# Side-chain edits in a minibinder against a MerR family protein

The target is a MerR HTH family regulatory protein from Maribacter.

Target sequence: MNSENYIQIEVYCQQTQTPIEFIKDLLEFDMIEVQQIENKIYVEPHYIVEIERIYRLRKDLGINMEGIDTLNHMIKKVNRLEQELKLLRDRLTIYEH

Starting binder sequence: SKEEAFLNFLEDLAVLMRKFYRQLFDSGAPENEDVIEKALKDFRKGFEKALEKWKKQAGLKVSDRSAEDLYELIKDQMLS

Here is the predicted structure of the unmutated complex.
């Protein structure tokens, strides 16, 4: 319980007029991690940067949270597939005839 | 449609990401900072073109701030 830099989400949303529904969406899509302490929800400060970045992108790009999630999923899938291809190529080089 | 334009952007982005990873992989030194920096510079150029294409196809008006936000979001996940 020595995370004095953690930010209470409900206070943050009230002070910045950020809809709590947006935070709920971020949690549903696993875009932020929170800690629940005695019925209060907290985030590490670095997630505030991400929250604000995604909020602005939704407004400017005209995509919803599903669109953001699709973008993130595609990025992670390409990363995973390229890593697997590298591993397979490295194994074939060892056994190359 | 806006959905088609977004999907086209995702396709462009996937191609750019594959080029980025191939550039690192083919270098033989994928953790070298100079190699990463060169690959990111090339990736950024392609990203800017792909974003402009998306903006035109969907009729989007994207601020410089939001374009940078999008680039950073992609870069952070690509390098994670």
């Amino acid at each position: 319980m020595n995370s004095e830099n953690y930010i209470q989400i409900e206070v943050y949303c009230q002070q910045t007029q950020t809809p709590i529904e947006f935070i709920k969406d971020l949690l549903e899509f696993d875009m932020i991690e929170v800690q629940q302490i005695e019925n209060k929800i907290y985030v590490e400060p670095h997630y505030i940067v991400e929250i604000e970045r995604i909020y602005r992108l939704r407004k400017d790009l005209g995509i919803n949270m599903e669109g953001i999630d699709t973008l993130n999923h595609m990025i992670k899938k390409v990363n995973r597939l390229e890593q697997e291809l590298k591993l397979l190529r490295d194994r074939l080089t060892i056994y190359e005839h | 449609s806006k959905e088609e334009a977004f999907l086209n952007f995702l396709e462009d982005l996937a191609v750019l990401m594959r080029k980025f990873y191939r550039q690192l992989f083919d270098s033989g030194a994928p953790e070298n900072e100079d190699v990463i920096e060169k690959a990111l510079k090339d990736f950024r150029k392609g990203f800017e073109k792909a974003l402009e294409k998306w903006k035109k196809q969907a009729g989007l008006k994207v601020s410089d701030r939001s374009a940078e936000d999008l680039y950073e979001l992609i870069k952070d996940q690509m390098l994670s």

Every structure and binding outcome described here is computed, not measured by experiment.

## The binder's first and third helices

The first mutant carries Tyr21→Lys, and its predicted binding is on par with that of the template, the best design so far and at this point the starting binder. In the binder's helix 1, Tyr21 lies against the target's Val78, Asn79 and Glu82 and hydrogen-bonds to Asn79. Lysine gives up Val78 but keeps the rest, suggesting that a long side chain with a polar tip can stand in for the ring. An edit that only ties is not carried forward.

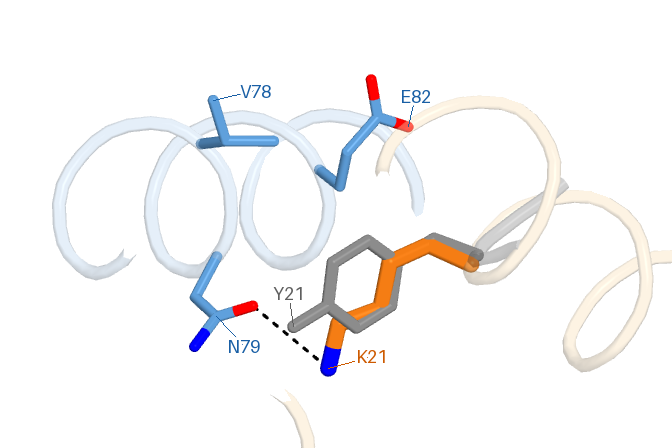
Tyr21→Lys beside the target's Val78, Asn79 and Glu82, with the old side chain gray, the new one orange and target residues blue. These views use one predicted model apiece and draw its polar contacts as dashes; the discussion ignores those that don't recur across predictions.

Modeled next is Ser66→Asp, in helix 3, and it appears to leave binding essentially unaffected. Serine's hydrogen bond to the target's Asp60 gives way to two neighboring negative charges, and the binder's Ser63 also loses its bond to Asp60. Aspartate does reach the target's Leu61, which may offset the cost.

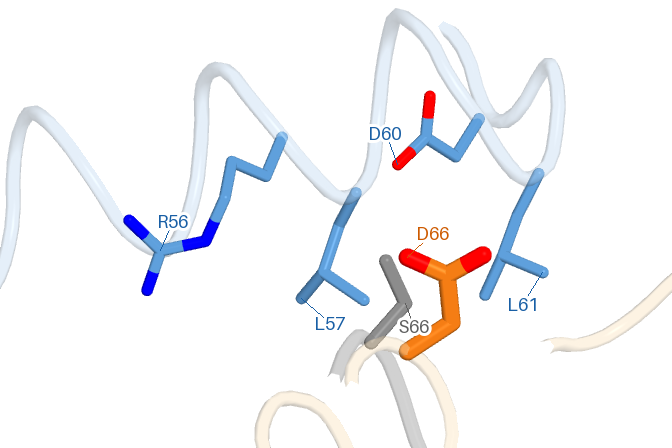
Ser66→Asp near the target's Arg56, Leu57, Asp60 and Leu61.

Phe25→Trp is predicted to be neutral for binding. Either ring rests on the target's Lys86 from this site in helix 1, so the larger indole seems to add bulk without finding a new partner.

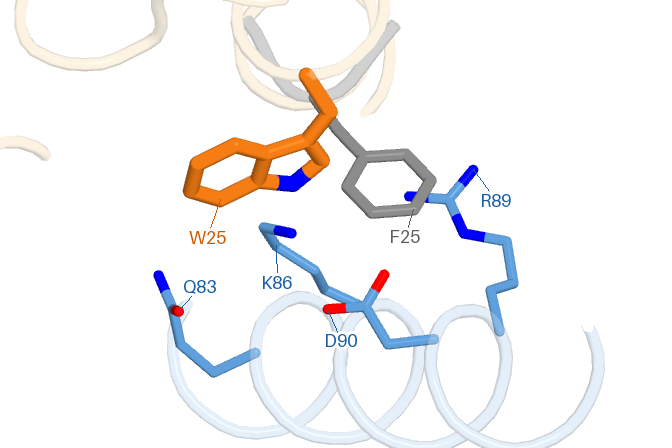
Phe25→Trp with the target's Gln83, Lys86, Arg89 and Asp90.

## The middle of helix 1

The next mutant, Met17→Leu, is computed to bind more strongly than the template. Both side chains sit against the target's hydrophobic Ile75 and Val78. Elsewhere, the binder's Phe25, Trp54 and Leu73 pick up the target's Gln83, Ile63 and Leu57, respectively, while its Tyr21 loses the hydrogen bond to Asn79. Branched and less flexible than methionine, leucine may seat the whole binder more snugly. This mutant becomes the template.

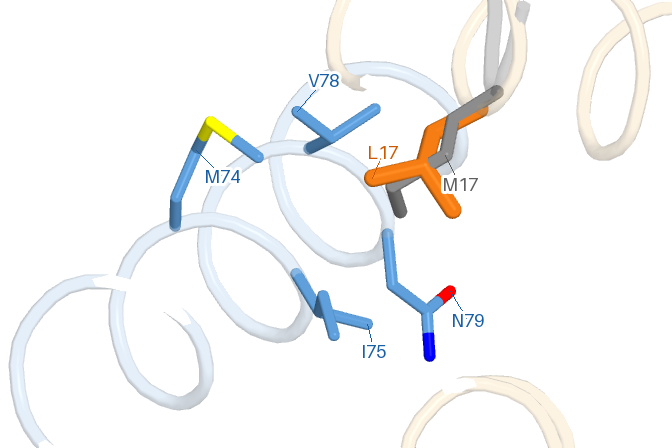
Met17→Leu facing the target's Met74, Ile75, Val78 and Asn79.

With Arg18→Asn, the complex is expected to be far looser than with the template. Arginine lies along the target's Glu82, and asparagine makes a hydrogen bond to it instead. A short, neutral amide is probably a poor substitute for a long, positive side chain beside this acid.

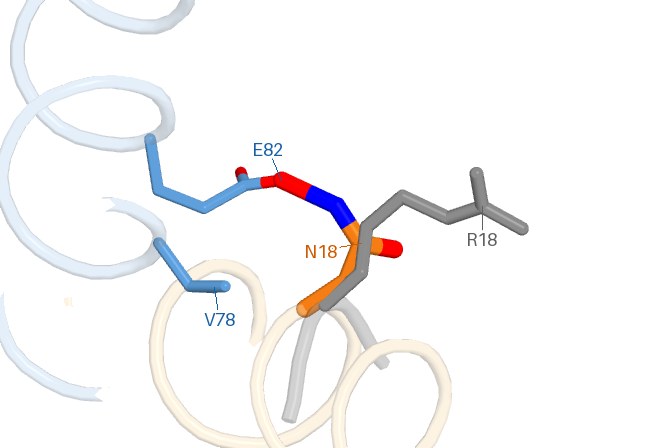
Arg18→Asn beside the target's Val78 and Glu82.

The binder bearing Leu17→Phe is predicted to engage the target far less tightly than the template does. Leucine fits against the target's Ile75 and Val78, whereas this mutant cannot be placed reliably on the target. Since methionine and leucine are both accommodated, the rigid ring may be too bulky. Leu17 stays.

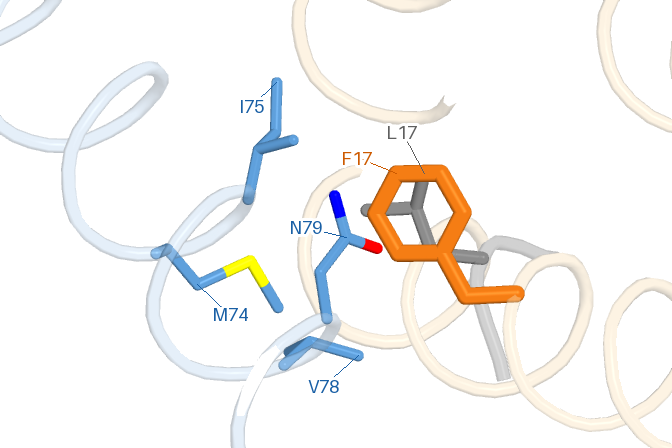
Leu17→Phe with the target's Met74, Ile75, Val78 and Asn79.

For the Leu13→Met mutant, computed binding is about level with the template's. Leucine leans on the target's Met74, while methionine only grazes it, so close packing at this spot appears to matter little.

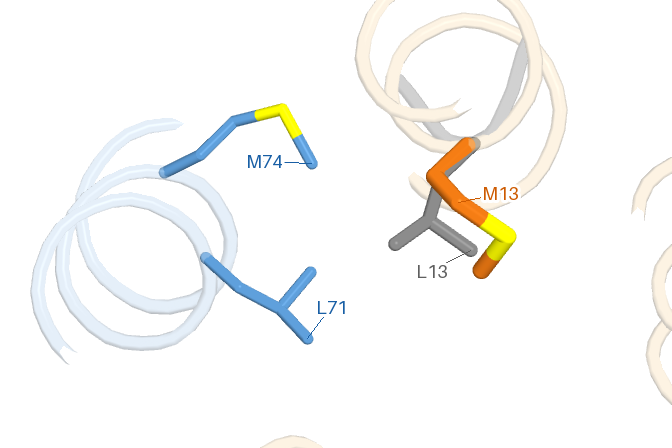
Leu13→Met near the target's Leu71 and Met74.

## Helix 3, the preceding loop and the flanks of helix 1

The edit modeled here is Leu70→Val, and it appears to impair binding severely. From helix 3, Leu70 meets the target's Leu57 and Leu61. The mutant has no dependable bound structure, but valine, a carbon shorter and less suited to a helix, plausibly fails to reach that hydrophobic patch.

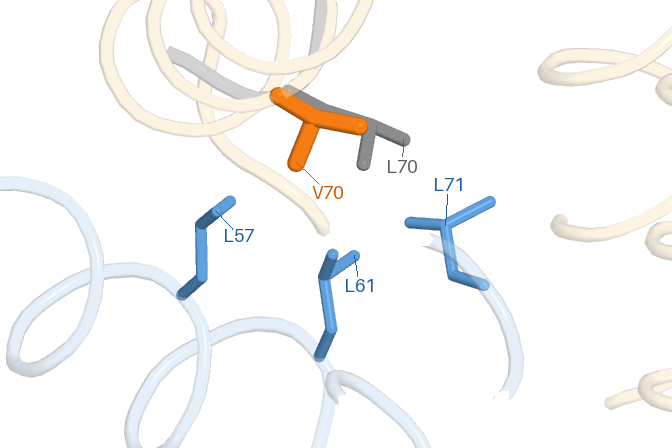
Leu70→Val laid onto the template's pose, with the target's Leu57, Leu61 and Leu71.

Together, Val62→Met, Ser66→Tyr and Asp69→Gln are predicted to be highly unfavorable for binding. In the template, the loop residue Val62 touches the target's Leu61, Ser66 hydrogen-bonds to its Asp60, and Asp69 forms a salt bridge with its Arg56 while lying against Arg53 and Leu57. All three replacements are larger, and glutamine removes a complementary charge. The mutant's placement is uncertain, and no one edit can be blamed.

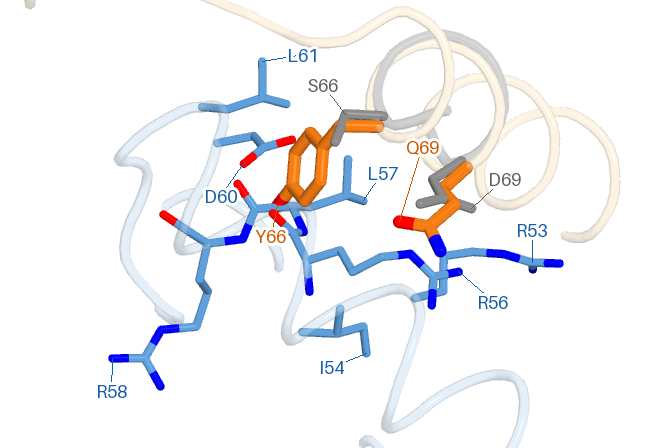
Ser66→Tyr and Asp69→Gln laid onto the template's pose, near the target's Arg53, Arg56, Leu57 and Asp60.

A mutant combining Tyr21→Met, Phe25→Tyr and Asp69→Thr is computed to bind more weakly than the template. Methionine loses the target's Val78, and tyrosine keeps phenylalanine's contacts with its Glu82, Gln83 and Lys86. Threonine retains only the target's Leu57, giving up Arg53 and the salt bridge to Arg56. That lost charge pair is a plausible cause, though it is not tested in isolation.

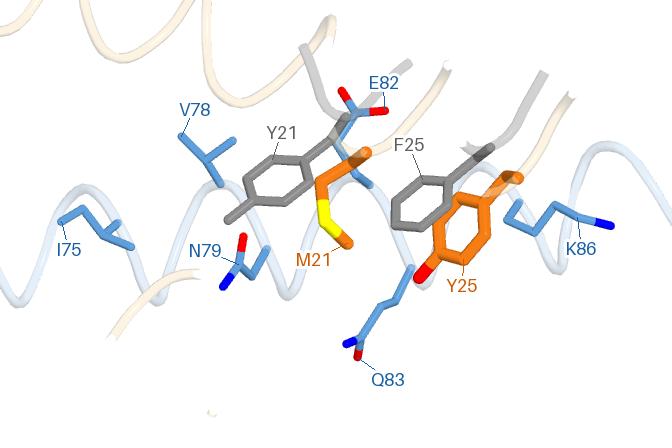
Phe25→Tyr and Tyr21→Met along the target's Val78, Asn79, Glu82, Gln83 and Lys86.

The complex bearing Leu13→Met, Tyr21→Met and Arg65→Ile is expected to be much looser than the template's. The first two edits alter helix 1 where it meets the target's Met74, Val78, Asn79 and Glu82. The third removes a positive charge beside the target's Arg56, which might seem helpful, but the binder's Arg65 also rests against that residue. With no trustworthy structure for the mutant, contacts cannot explain the loss.

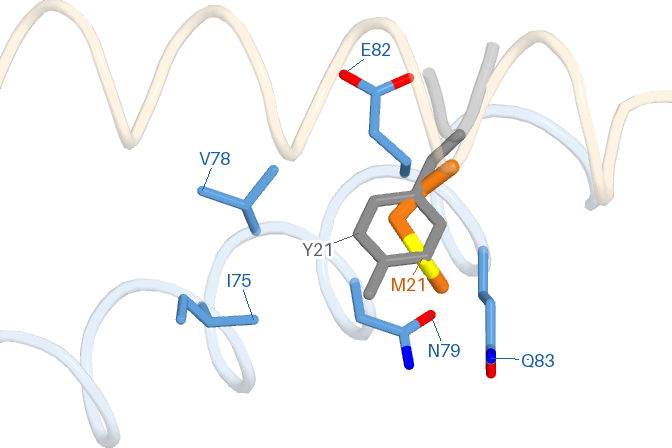
Tyr21→Met laid onto the template's pose, with the target's Val78, Asn79 and Glu82.

Carrying Phe6→Ser, Tyr21→Met and Phe25→Tyr, the binder is predicted to hold the target far less tightly than the template does. Again no clear binding arrangement emerges. The template's Phe6 covers the target's Gly67, where the absence of a side chain leaves room for a ring. Serine probably leaves that space empty, although the other two edits may contribute.

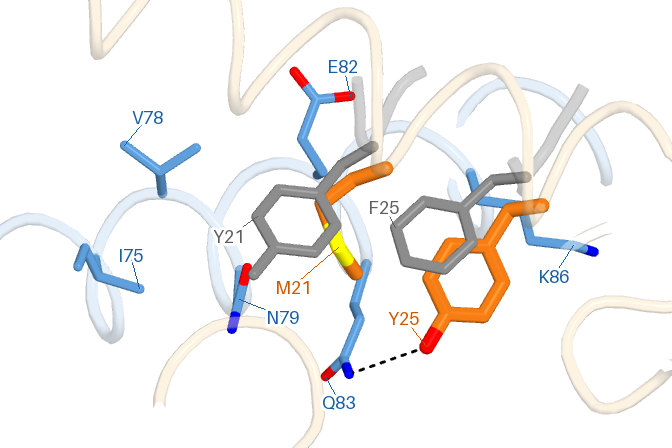
Tyr21→Met and Phe25→Tyr beside the target's Val78, Asn79, Glu82 and Lys86.

## Around the target's Glu82 and Arg56

Assessed alone, Phe25→Tyr gives stronger predicted binding than the template. The ring still lies against the target's Glu82, Gln83 and Lys86, and it now hydrogen-bonds to Asn79 as well. Tyrosine's hydroxyl seems to suit this polar stretch, adding a bond that the larger tryptophan does not make. Tyr25 joins Leu17 in the template.

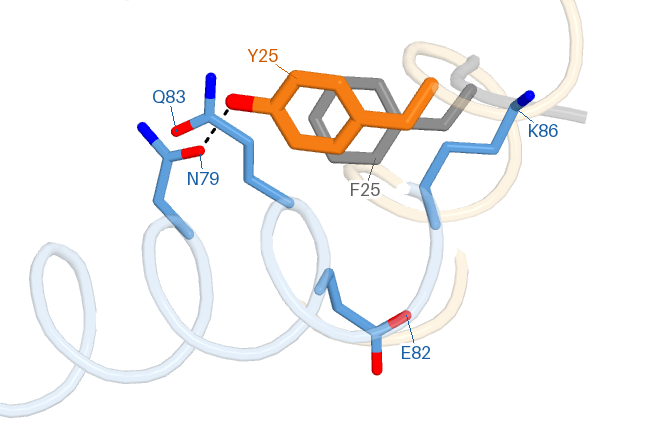
Phe25→Tyr among the target's Asn79, Glu82, Gln83 and Lys86.

Arg18→Asn is now modeled on this template, and it appears to impair binding. Here arginine forms a salt bridge with the target's Glu82, which asparagine trades for a hydrogen bond. Two backgrounds thus suggest that arginine's charge and reach are worth more than a neutral polar contact.

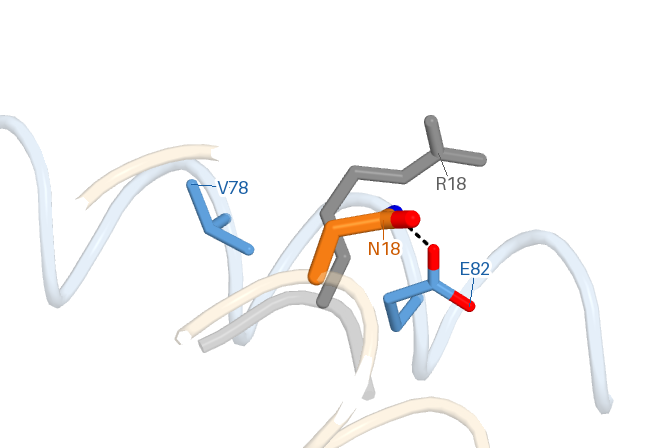
Arg18→Asn opposite the target's Val78 and Glu82.

Tyr21→Ser is computed to be strongly unfavorable for binding. Serine keeps the target's Glu82 but falls short of Val78 and Asn79. One helical turn away, the binder's Tyr25 loses its hold on the target's Asn79, Glu82 and Gln83 and bonds to Asp90 instead. Given the earlier tie with lysine, position 21 seems to need enough length to reach Asn79 more than it needs a ring.

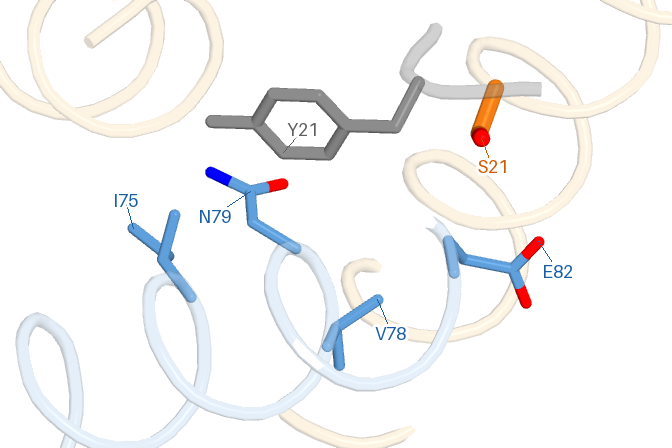
Tyr21→Ser with the target's Ile75, Val78, Asn79 and Glu82.

The next mutant combines Arg65→Gln, Ser66→Asp and Met78→Lys, all in the binder's helix 3, and is predicted to bind far more weakly than the template. Glutamine keeps little of arginine's contact with the target's Arg56, and aspartate replaces the hydrogen bond to Asp60 with a like charge. Lysine only brushes the target's Ile75, on which methionine rests, and the binder's Tyr25 loses its bond to Asn79. Since Ser66→Asp alone is neutral in the starting binder, the lost packing or the combination is the likelier cause.

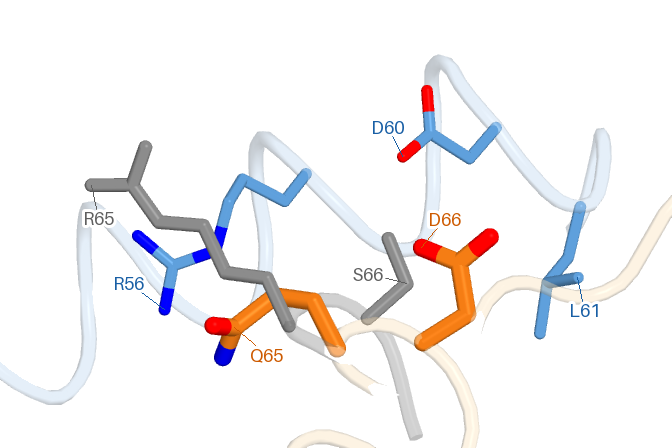
Ser66→Asp and Arg65→Gln near the target's Arg56, Asp60 and Leu61.

With Tyr21→His, Asp26→Tyr and Asp69→Trp, the modeled complex is likely much looser than the template's. Histidine hydrogen-bonds to the target's Asn79 but loses Val78, and the binder's Tyr25 lets go of Asn79, Glu82 and Gln83. The new rings at positions 26 and 69 touch the target's Arg89 and Arg56, respectively, but cannot form the aspartates' salt bridges. Packing may be a poor exchange for charge pairing here, though the three effects cannot be separated.

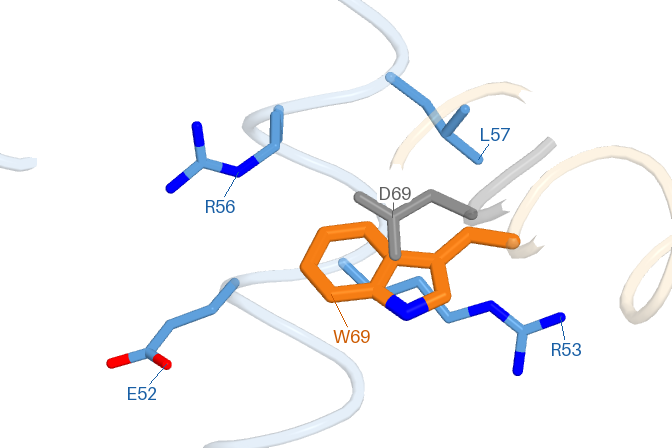
Asp69→Trp beside the target's Glu52, Arg53, Arg56 and Leu57.

## Helix 2 and the two ends of helix 1

The binder bearing Phe6→Trp, Leu51→Phe and Trp54→Tyr is predicted to engage the target more tightly than the template does. Trp6 keeps phenylalanine's contacts with the target's Ile63 and Gly67, extends to Leu71 and hydrogen-bonds to the Gly67 backbone. In helix 2, Phe51 reaches the target's Leu61 where leucine has no steady contact, and Tyr54 keeps Leu61 but releases Ile63.

Packing around that target leucine rearranges, with the binder's Leu60 gaining contact as its Val62 and Leu70 lose it. The new rings may cover this hydrophobic region better as a group, and none can take sole credit. All three edits enter the template.

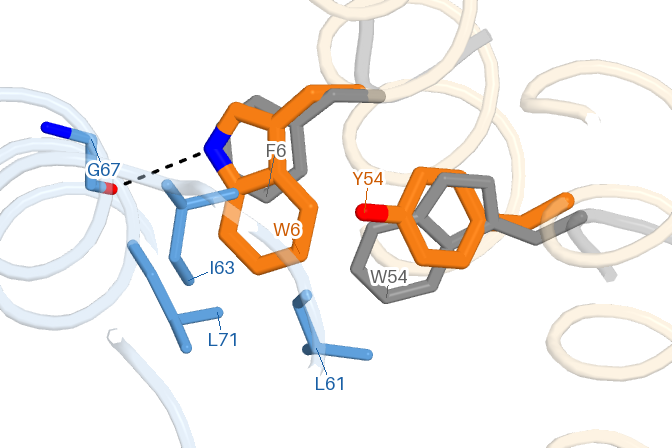
Phe6→Trp and Trp54→Tyr around the target's Leu61, Ile63, Gly67 and Leu71.

For the Arg22→Tyr mutant, predicted binding is on par with the template's. Arginine forms a salt bridge with the target's Glu82 but also sits near its positive Arg89. Tyrosine rests on Arg89 instead, and the binder's Asp26 loses its salt bridge to that residue. Relieved repulsion and new packing may roughly balance the lost attractions, and Arg22 stays.

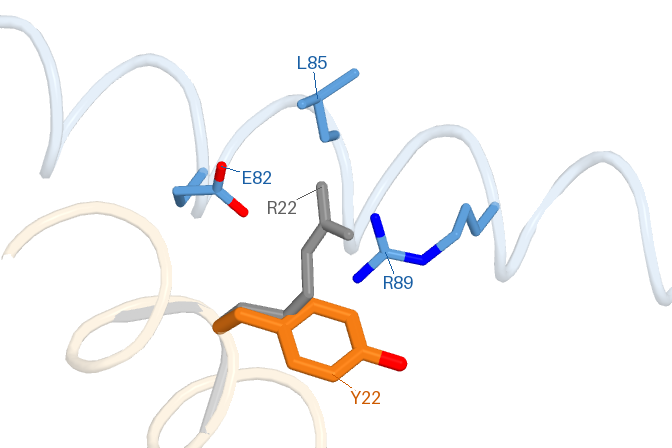
Arg22→Tyr with the target's Glu82, Leu85 and Arg89.

## The whole interface

The best design carries Phe6→Trp, Met17→Leu, Phe25→Tyr, Leu51→Phe and Trp54→Tyr. It is predicted to bind far better than the starting binder, and its interface is modeled with confidence.

Final binder sequence: SKEEAWLNFLEDLAVLLRKFYRQLYDSGAPENEDVIEKALKDFRKGFEKAFEKYKKQAGLKVSDRSAEDLYELIKDQMLS

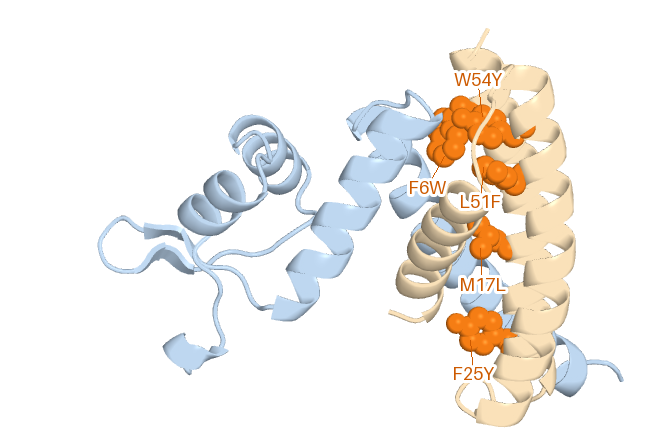
The final complex, with the target pale blue, the binder pale orange and the side chains that differ from the start as orange spheres.

On the target's hydrophobic surface, the predictions favor closely matched side chains: leucine at binder position 17 against Ile75 and Val78, and leucine at position 70 against Leu57. They also favor the binder's Trp6, Phe51 and Tyr54, taken as a set, over the target's Leu61, Ile63, Gly67 and Leu71.

On the polar surface, they favor a long side chain at binder position 21 and tyrosine at 25, both reaching the target's Asn79, with arginine at 18 facing its Glu82. Aspartates at binder positions 26 and 69, paired with the target's Arg89 and Arg56, look worth keeping, although that evidence comes only from combined edits.

Binder positions 13, 22 and 66 tolerate the single edits tried, with no predicted gain. What the predictions most clearly disfavor is phenylalanine at 17, valine at 70, serine at 21 and a short, neutral asparagine in place of Arg18.